Designing a minibinder against a bacterial DUF86 domain-containing protein

Target, a DUF86 domain-containing protein: MSETHNEARYCRRHIQDMIDYCQKVLSNTEGLDHEAFSTDTLVYDATLRNLELIGEAAIHIPGDLRDAHPEIYWRRFIATRNRLVHGYWGIDDDVIWDVIRTDVPRLLPELRNLLNEVNKESG

Starting binder: MNVEELLEKIRAKMAEAEANGKEKVYEVLKALHEIIQEAGSLEDAAYNVQEYYEGMRKHVAKIEASEEDLEVVRVAGEILEELVEIANQ

The predicted pose of the binder on its target:
């Protein structure tokens, strides 16, 4: 198996992980308004964890691939992960709500397009 | 100054914070070191550190800040300024 094939498999895994975590965010928050989300401790904590994992997977995507796809808000999700993992102060609930209602739904179809491109290149 | 010299400076500050029992300062320095190392470019590093710093500064402004909370903001701000200066060279 060539080094290029192994790199493509590595990228596909992280892209798929991001897709999976996006789906969990959307599924877990379906039908909730802002107040319901903010007060449901289980959903709130699970959503923060999935946002952390989205950003973590994005860090592992090669920088040149990220630069080739500026339509994906890589920096936004990586910055969110940095606040969640390293920020002892937490993050504003309004910011979290905006990320799950605006940024995650936008990210998911773009990740699916990217995965298709990576799959075609290896296939 | 270059990025590797800045990272070495951050590691030295981490050792000092640890020796002085400043746990919050240590954790923030460790976070800044990781954020800078994980960035794919100086531009991304500066952006990510700026975002982290702004979130911290806003939080500290809302609370009854301890001396260590104020020190954390000062130290992170100094590192951000140095990083931005490196990125503009």
């Amino acid at each position: 198996m060539s080094e290029t094939h192994n790199e493509a498999r590595y990228c596909r895994r992280h892209i798929q992980d991001m897709i999976d975590y996006c789906q969990k965010v959307l599924s877990n928050t379906e039908g909730l308004d802002h107040e319901a989300f903010s007060t449901d401790t289980l959903v709130y904590d699970a959503t923060l964890r999935n946002l952390e994992l989205i950003g973590e997977a994005a860090i592992h995507i090669p920088g040149d691939l990220r630069d080739a796809h500026p339509e994906i808000y890589w920096r936004r999700f990586i910055a969110t992960r940095n606040r969640l993992v390293h920020g002892y102060w937490g993050i504003d609930d309004d910011v979290i709500w905006d990320v799950i209602r605006t940024d995650v739904p936008r990210l998911l179809p773009e990740l699916r397009n990217l995965l298709n491109e990576v799959n075609k290149e290896s296939g | 100054m270059n990025v590797e010299e800045l990272l070495e400076k951050i590691r030295a500050k981490m050792a000092e914070a640890e020796a002085n029992g400043k746990e919050k300062v240590y954790e923030v320095l460790k976070a800044l070191h990781e954020i800078i190392q994980e960035a794919g470019s100086l531009e991304d590093a500066a952006y990510n550190v700026q975002e982290y710093y702004e979130g911290m500064r806003k939080h500290v402004a809302k609370i009854e800040a301890s001396e260590e909370d104020l020190e954390v903001v000062r130290v992170a701000g100094e590192i951000l300024e140095e990083l931005v200066e490196i990125a503009n060279q």

The structures and the effect of every sequence change are computed predictions, not measurements.

Round 1. The replacement is glutamate 34 to aspartate, in the binder's second helix, where Glu34 rests against target His86 and hydrogen-bonds to it. The binder's predicted hold on the target is essentially unchanged. The shorter Asp34 keeps the contact without the hydrogen bond, suggesting that this bond matters little here. The starting design remains the running best.

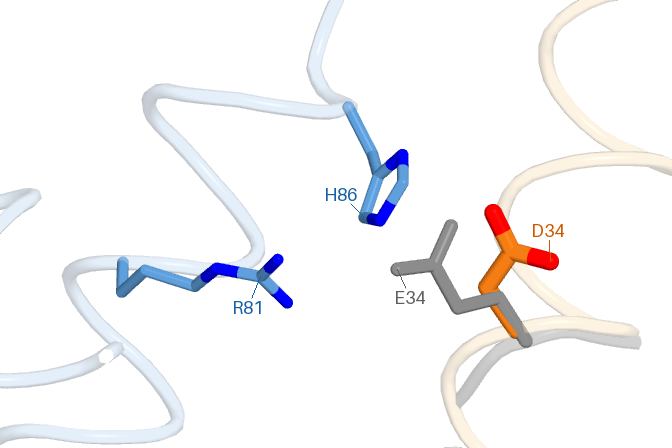
Glutamate 34 to aspartate near target Arg81 and His86, with the old side chain gray, the new one orange and target residues blue. Each close-up shows one of several predicted models, with close polar atoms joined by dashes; the discussion ignores those that don't recur across predictions.

Round 2. Three replacements come together: glutamate 34 to tyrosine, isoleucine 35 to arginine and aspartate 44 to arginine. Glu34 and Ile35 meet target His86, Ile35 also meets target Asn82, and Asp44, in the third helix, pairs with target Arg75. The computed ranking places the variant below the running best. It has no reliable docked arrangement to inspect, though two new arginines may be unwelcome on an arginine-rich surface.

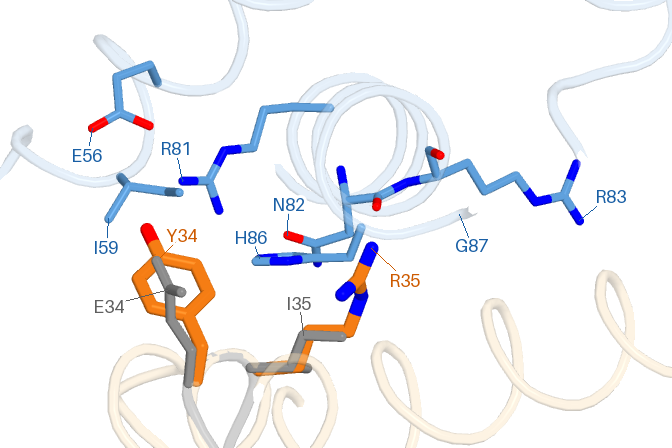
Isoleucine 35 to arginine and glutamate 34 to tyrosine, overlaid on the earlier design's pose near target Arg81, Asn82 and His86.

Round 3. The binder changes glutamate 34 to aspartate, asparagine 48 to glutamine and methionine 56 to valine. Glu34 bonds to target His86; in the third helix, Asn48 only grazes target Arg75, Ile78 and Asn82, and Met56 lies against target Trp89. Predicted direction of binding: sharply upward. Gln48 hydrogen-bonds to target Asn82 and the backbone of Arg75 and Ala79, while resting on Ile78 and Ala79. Its extra methylene plausibly brings the amide within reach. Val56 touches both target Tyr88 and Trp89 and may share the credit, whereas Asp34 was neutral alone. All three carry forward.

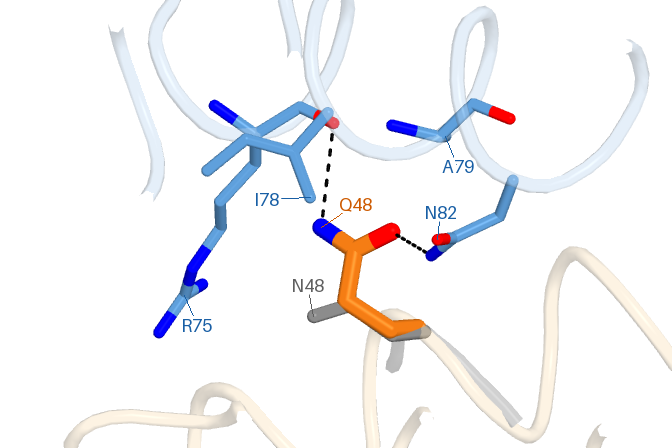
Asparagine 48 to glutamine beside target Arg75, Ile78, Ala79 and Asn82.

Round 4. The replacements are glutamate 38 to aspartate, in the second helix, and tyrosine 47 to histidine, in the third. Glu38 forms a salt bridge with target Arg81, and Tyr47 leans on target Arg75. The variant's predicted affinity probably sinks far below the running best. Asp38 merely brushes target Ile59, and His47 hardly reaches Arg75. Binder Asp44 also loses its bridge to Arg75, and Gln48 its backbone bonds. Both new side chains may be too short to support this patch.

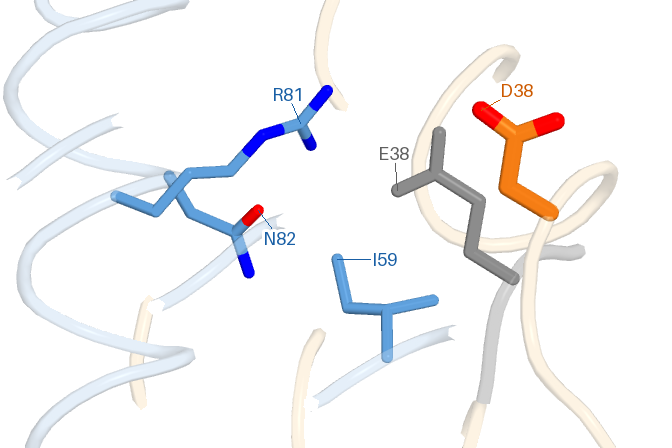
Glutamate 38 to aspartate near target Ile59, Arg81 and Asn82.

Round 5. The binder changes alanine 31 to histidine and glutamine 48 to asparagine. Ala31, in the second helix, sits against target His86, and Gln48 bonds to target Arg75, Ala79 and Asn82. In the modelled complex, the variant binds far less favorably than the running best. Its placement is too uncertain to assign contacts. His31 could crowd His86, and Asn48 could fall short of its partners, but the effects cannot be separated.

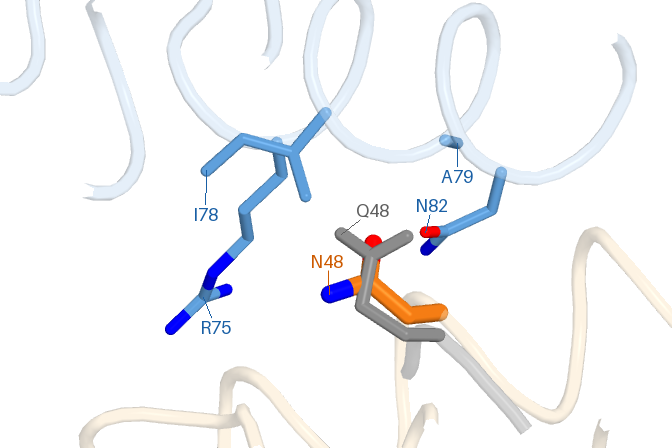
Glutamine 48 to asparagine with target Arg75, Ile78, Ala79 and Asn82.

Round 6. The replacements are leucine 32 to phenylalanine, isoleucine 35 to leucine and valine 56 to isoleucine. Leu32 has no consistent partner on the target, Ile35 touches target Asn82 and His86, and Val56 touches target Tyr88 and Trp89. With these changes, the predicted hold loosens. Phe32 stays off the interface, Leu35 retains only Asn82, and Ile56 only Trp89. Side-chain shape may matter at these sites, or the larger Phe32 may disturb the binder's own packing.

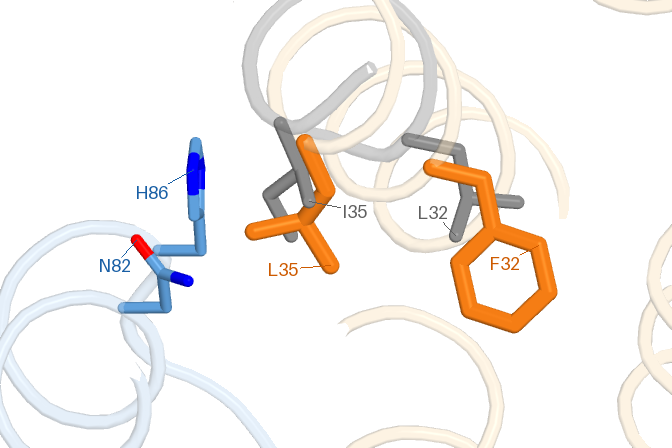
Isoleucine 35 to leucine and leucine 32 to phenylalanine near target Asn82 and His86.

Round 7. The lone replacement is aspartate 44 to glutamate. In the running best, Asp44 forms salt bridges with target Arg66 and Arg75. The computed ranking puts the variant about level with the running best. Glu44 bridges only to Arg75, so negative charge seems to count for more here than exact length. Asp44 stays.

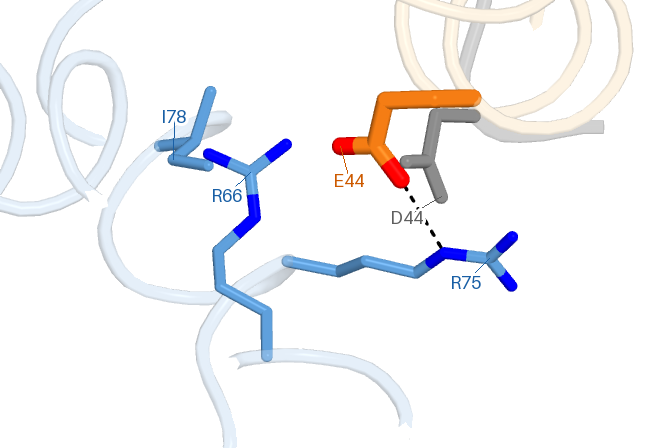
Aspartate 44 to glutamate among target Arg66, Arg75 and Ile78.

Round 8. The third helix changes tyrosine 47 to glutamate and arginine 57 to glutamate. Tyr47 lies against target Arg75, while Arg57 makes no lasting target contact. Predicted direction of binding: downward. Glu57 remains unengaged. Glu47 gains a salt bridge to Arg75, but binder Asp44 loses its own, and the backbone bonds of Gln48 disappear. The same losses accompanied His47, hinting that the tyrosine ring holds Arg75 in a position that suits its neighbors.

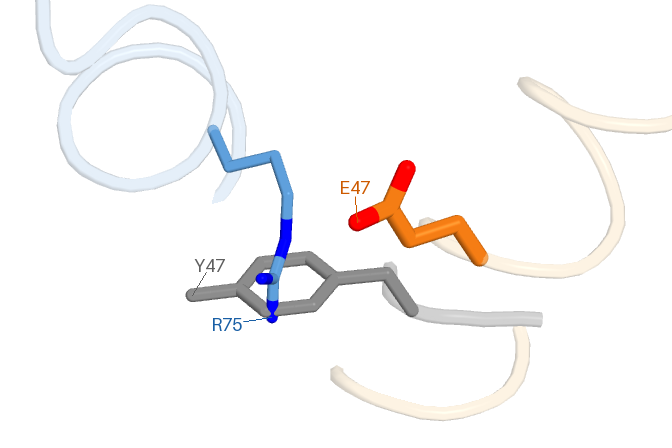
Tyrosine 47 to glutamate next to target Arg75.

Round 9. The replacements are aspartate 44 to glutamate, valine 56 to leucine and histidine 59 to aspartate. Asp44 pairs with target Arg66 and Arg75, Val56 touches target Tyr88 and Trp89, and His59 rests on Trp89 and bonds to its backbone. Predicted affinity probably stays level with the running best. Glu44 keeps Arg75, Leu56 keeps Trp89, and Asp59 instead bridges to target Arg83. Trp89 leaves binder Tyr52 but gains contacts with Lys24 and Val28 and a hydrogen bond with Asp69. These exchanges apparently balance, and none is kept.

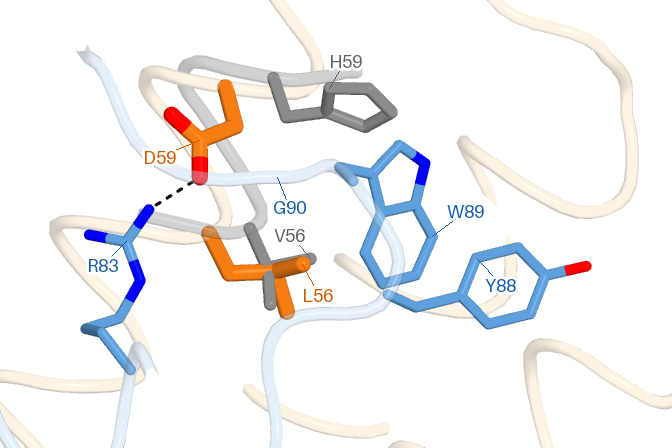
Histidine 59 to aspartate and valine 56 to leucine near target Arg83, Tyr88 and Trp89.

Round 10. The binder changes alanine 31 to serine and glutamine 48 to tyrosine. Ala31 touches target His86, and Gln48 supplies hydrogen bonds to target Arg75, Ala79 and Asn82. The modelled variant binds much less favorably than the running best. Ser31 adds a bond to the His86 backbone, while Tyr48 lies across target Arg75, Ile78 and Ala79 without hydrogen bonding. Losing the glutamine amide is the likelier cost, although the serine is not tested alone.

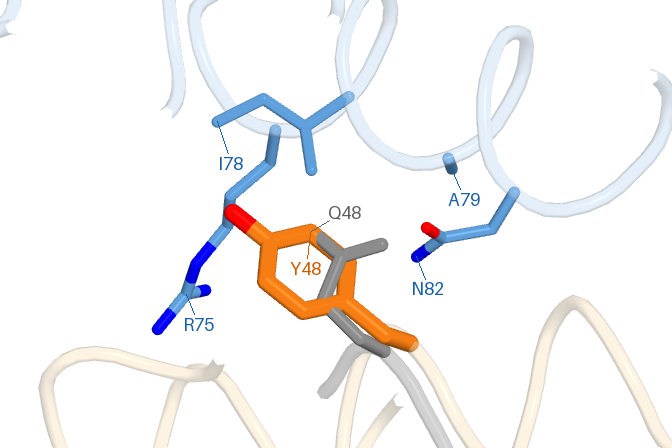
Glutamine 48 to tyrosine against target Arg75, Ile78, Ala79 and Asn82.

Round 11. Two charges reverse: aspartate 44 to arginine and glutamate 51 to lysine. Asp44 pairs with target Arg66 and Arg75, and Glu51, further along the third helix, touches target Ala79. The predicted hold on the target weakens. Lys51 still touches Ala79. Arg44 finds target Asp67 and the Gly63 backbone but sits close to the positive Arg66, while target Trp89 trades binder Tyr52 for Lys24, Val28 and Val72. The new contacts probably fail to repay that repulsion and the lost bridges.

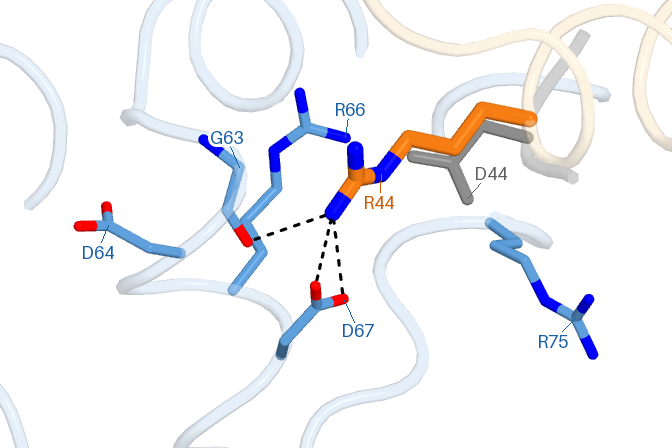
Aspartate 44 to arginine near target Gly63, Arg66, Asp67 and Arg75.

Round 12. The replacements are glutamate 38 to arginine and glutamine 48 to leucine. Glu38 bridges to target Arg81, and Gln48 both nestles against and bonds to the target helix around Ala79. The computed ranking sets the variant beneath the running best. Arg38 pairs with target Glu56 but lies near Arg81, and binder Ile35 slips off target His86. Leu48 touches target Ile78 and Ala79 with no hydrogen bonds. Every departure from Gln48 has accompanied a decline, so Arg38 need not be responsible.

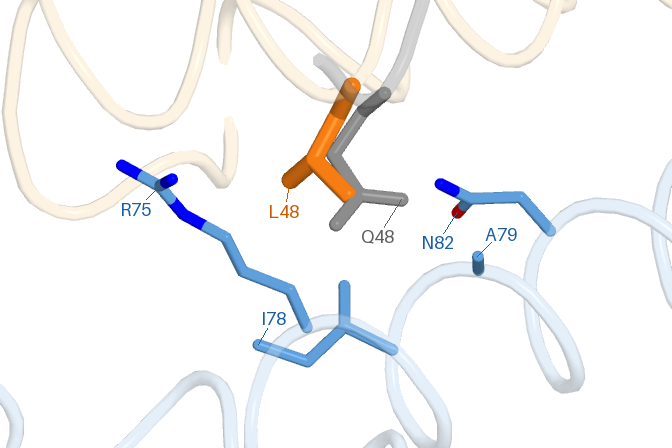
Glutamine 48 to leucine beside target Arg75, Ile78, Ala79 and Asn82.

Round 13. The third helix changes glutamine 50 to arginine and tyrosine 52 to phenylalanine. Gln50 has no regular target partner; Tyr52 touches target His86 and Trp89 and bonds to the His86 backbone. Predicted direction of binding: upward. Arg50 stays clear of the target, while Phe52 settles against target Asn82, Arg83 and His86, and binder Val28 and Val72 gain contact with Trp89. Dropping the hydroxyl may let the ring seat more snugly, though an indirect effect of Arg50 is possible. Both carry forward.

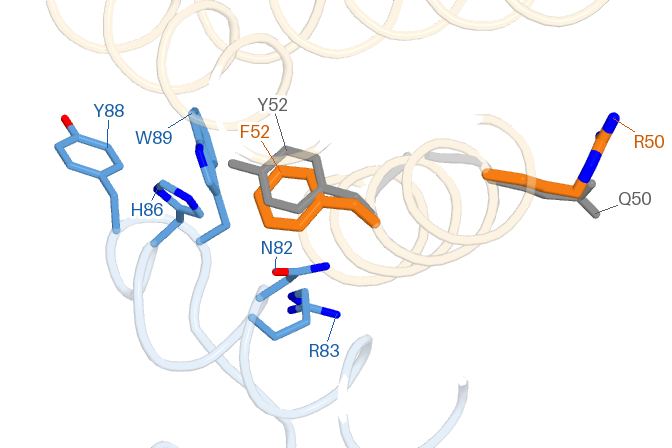
Tyrosine 52 to phenylalanine and glutamine 50 to arginine, with target Asn82, Arg83, His86 and Trp89.

Round 14. The replacement is lysine 24 to glutamate, in the second helix, where Lys24 lies along target Tyr88 and Trp89. Predicted affinity probably falls below the running best. Glu24 keeps only Tyr88. Binder Phe52 loses target Asn82 and Arg83, and binder Lys62 loses a salt bridge to target Asp92. Lysine's long, positively tipped chain likely suits the aromatic rings better and helps position this loop.

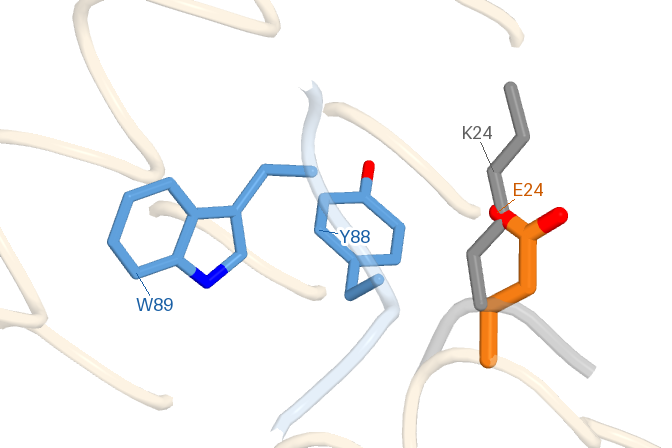
Lysine 24 to glutamate beside target Tyr88 and Trp89.

Round 15. Lysine 24 to glutamate is combined with aspartate 44 to glutamate. Lys24 touches target Tyr88 and Trp89, and Asp44 pairs with target Arg66 and Arg75. In the modelled complex, this variant binds less favorably than the running best. Glu24 again misses Trp89, and Glu44 holds only Arg75; binder Asp34 loses target His86, and Phe52 loses target Arg83. Given their earlier separate tests, Glu24 probably explains the decline.

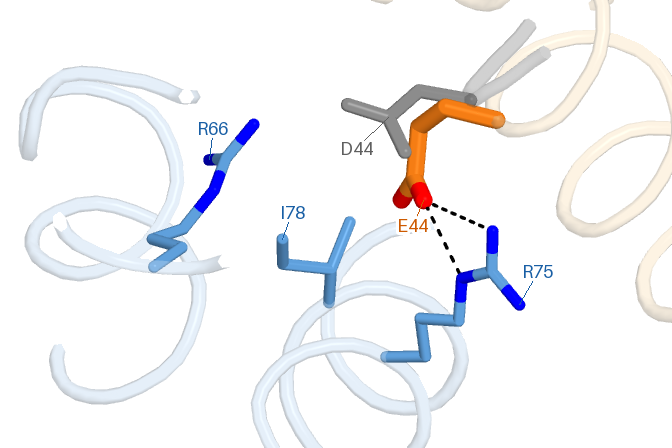
Aspartate 44 to glutamate near target Arg66, Arg75 and Ile78.

Round 16. The second helix changes glutamate 27 to aspartate, valine 28 to tyrosine and isoleucine 35 to valine. The old residues touch target Tyr88, Trp89 and Asn82, respectively. The predicted hold loosens greatly. Asp27 lets go of Tyr88, while Tyr28 and Val35 retain their partners. Binder Glu51 gains a bridge to target Arg83, but the binder-to-target contacts Asp34–His86, Phe52–Arg83 and Lys62–Asp92 vanish. One bulkier and two shorter side chains may together shift how the helix sits.

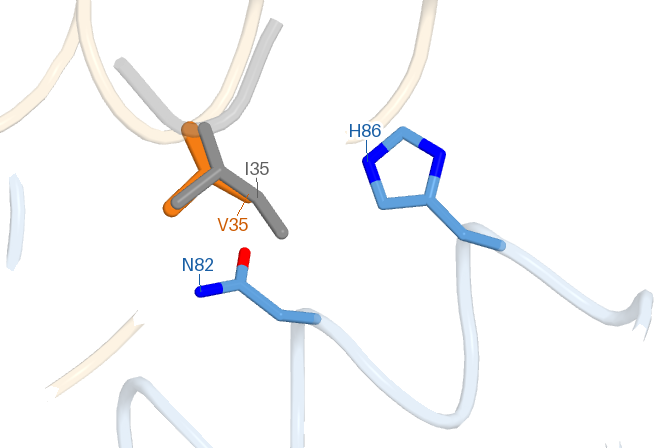
Isoleucine 35 to valine near target Asn82 and His86.

Round 17. The single replacement is glutamate 38 to lysine, at the residue that forms a salt bridge with target Arg81. The computed ranking places it above the running best. Lys38 rests on target Ile59, despite the nearby positive charge of Arg81. Binder Asp34 now bridges to Arg81 and hydrogen-bonds to target His86, and binder Lys58 pairs with target Asp92. Removing a competing acid may free Arg81 for Asp34, while lysine's long chain covers Ile59. Lys38 carries forward.

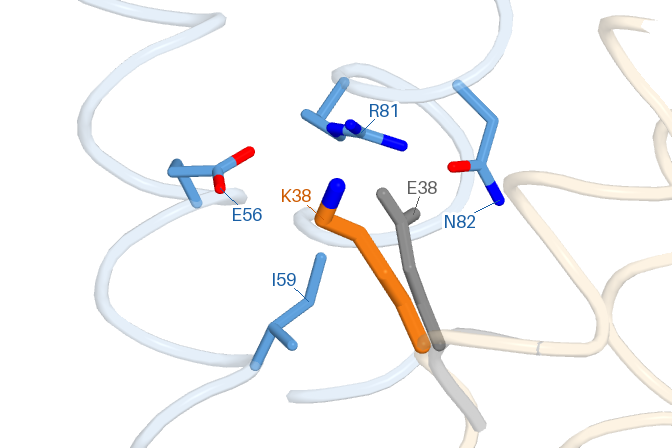
Glutamate 38 to lysine among target Glu56, Ile59, Arg81 and Asn82.

Round 18. The replacements are glutamate 27 to phenylalanine and phenylalanine 52 to leucine. Glu27 touches target Tyr88, and Phe52 now spans target Asn82, Arg83, His86 and Trp89. Predicted direction of binding: steeply downward. Phe27 reaches both His86 and Tyr88, but Leu52 retains only Trp89, and binder Lys58 loses target Asp92. Leucine probably cannot fill the space the ring occupied, though Phe27 may also contribute.

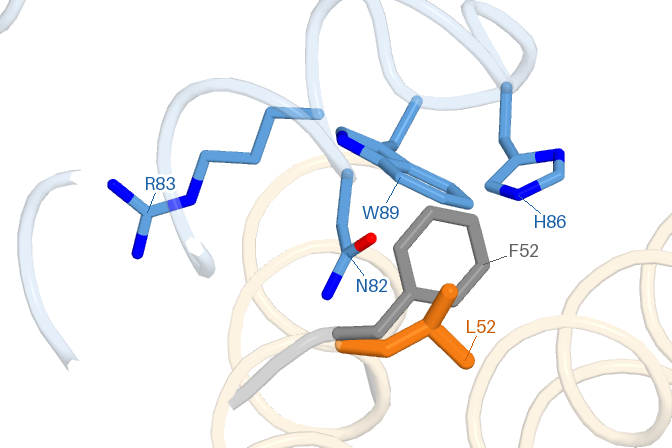
Phenylalanine 52 to leucine with target Asn82, Arg83, His86 and Trp89.

The best design overall comes from round 17 and carries Asp34, Lys38, Gln48, Arg50, Phe52 and Val56. It is predicted to bind far better than the start, with a confidently modelled interface.

Final binder: MNVEELLEKIRAKMAEAEANGKEKVYEVLKALHDIIQKAGSLEDAAYQVREFYEGVRKHVAKIEASEEDLEVVRVAGEILEELVEIANQ

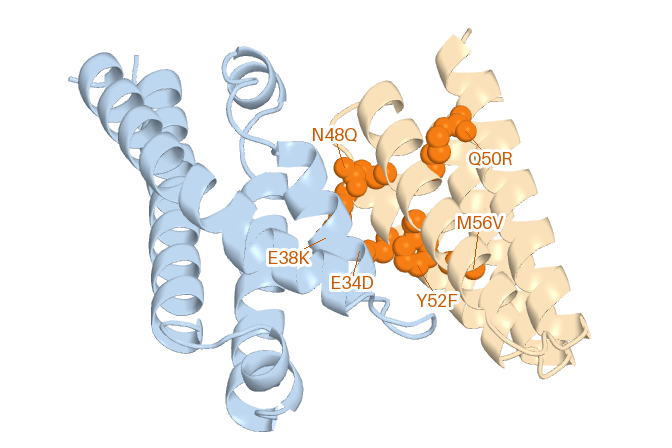
The final complex, with the target pale blue, the binder pale orange and side chains that differ from the start as orange spheres.

The predictions favor a binder whose second and third helices cover the target helix from Arg75 to Arg83 and the loop that follows. At the center, they favor glutamine at binder position 48, to reach the target's backbone and Asn82, and phenylalanine at 52, to fill the space by His86. Target Arg66 and Arg75 suit an acid at 44, with Tyr47 alongside Arg75. Near target Arg81, the favored pairing is Asp34 for the salt bridge and Lys38 against target Ile59. Target Tyr88 and Trp89 are covered by binder Lys24, Glu27, Val28, Val56 and His59, although 56 and 59 allow some exchange.

The predictions disfavor an acid at 24. Less certainly, because these came in combinations, they also disfavor arginine at 44, a shorter or amide-free residue at 48, losing the ring at 52, and replacing Tyr47, Ala31 or Ile35. A new salt bridge or hydrogen bond is no guarantee of better predicted binding when neighboring contacts are lost with it.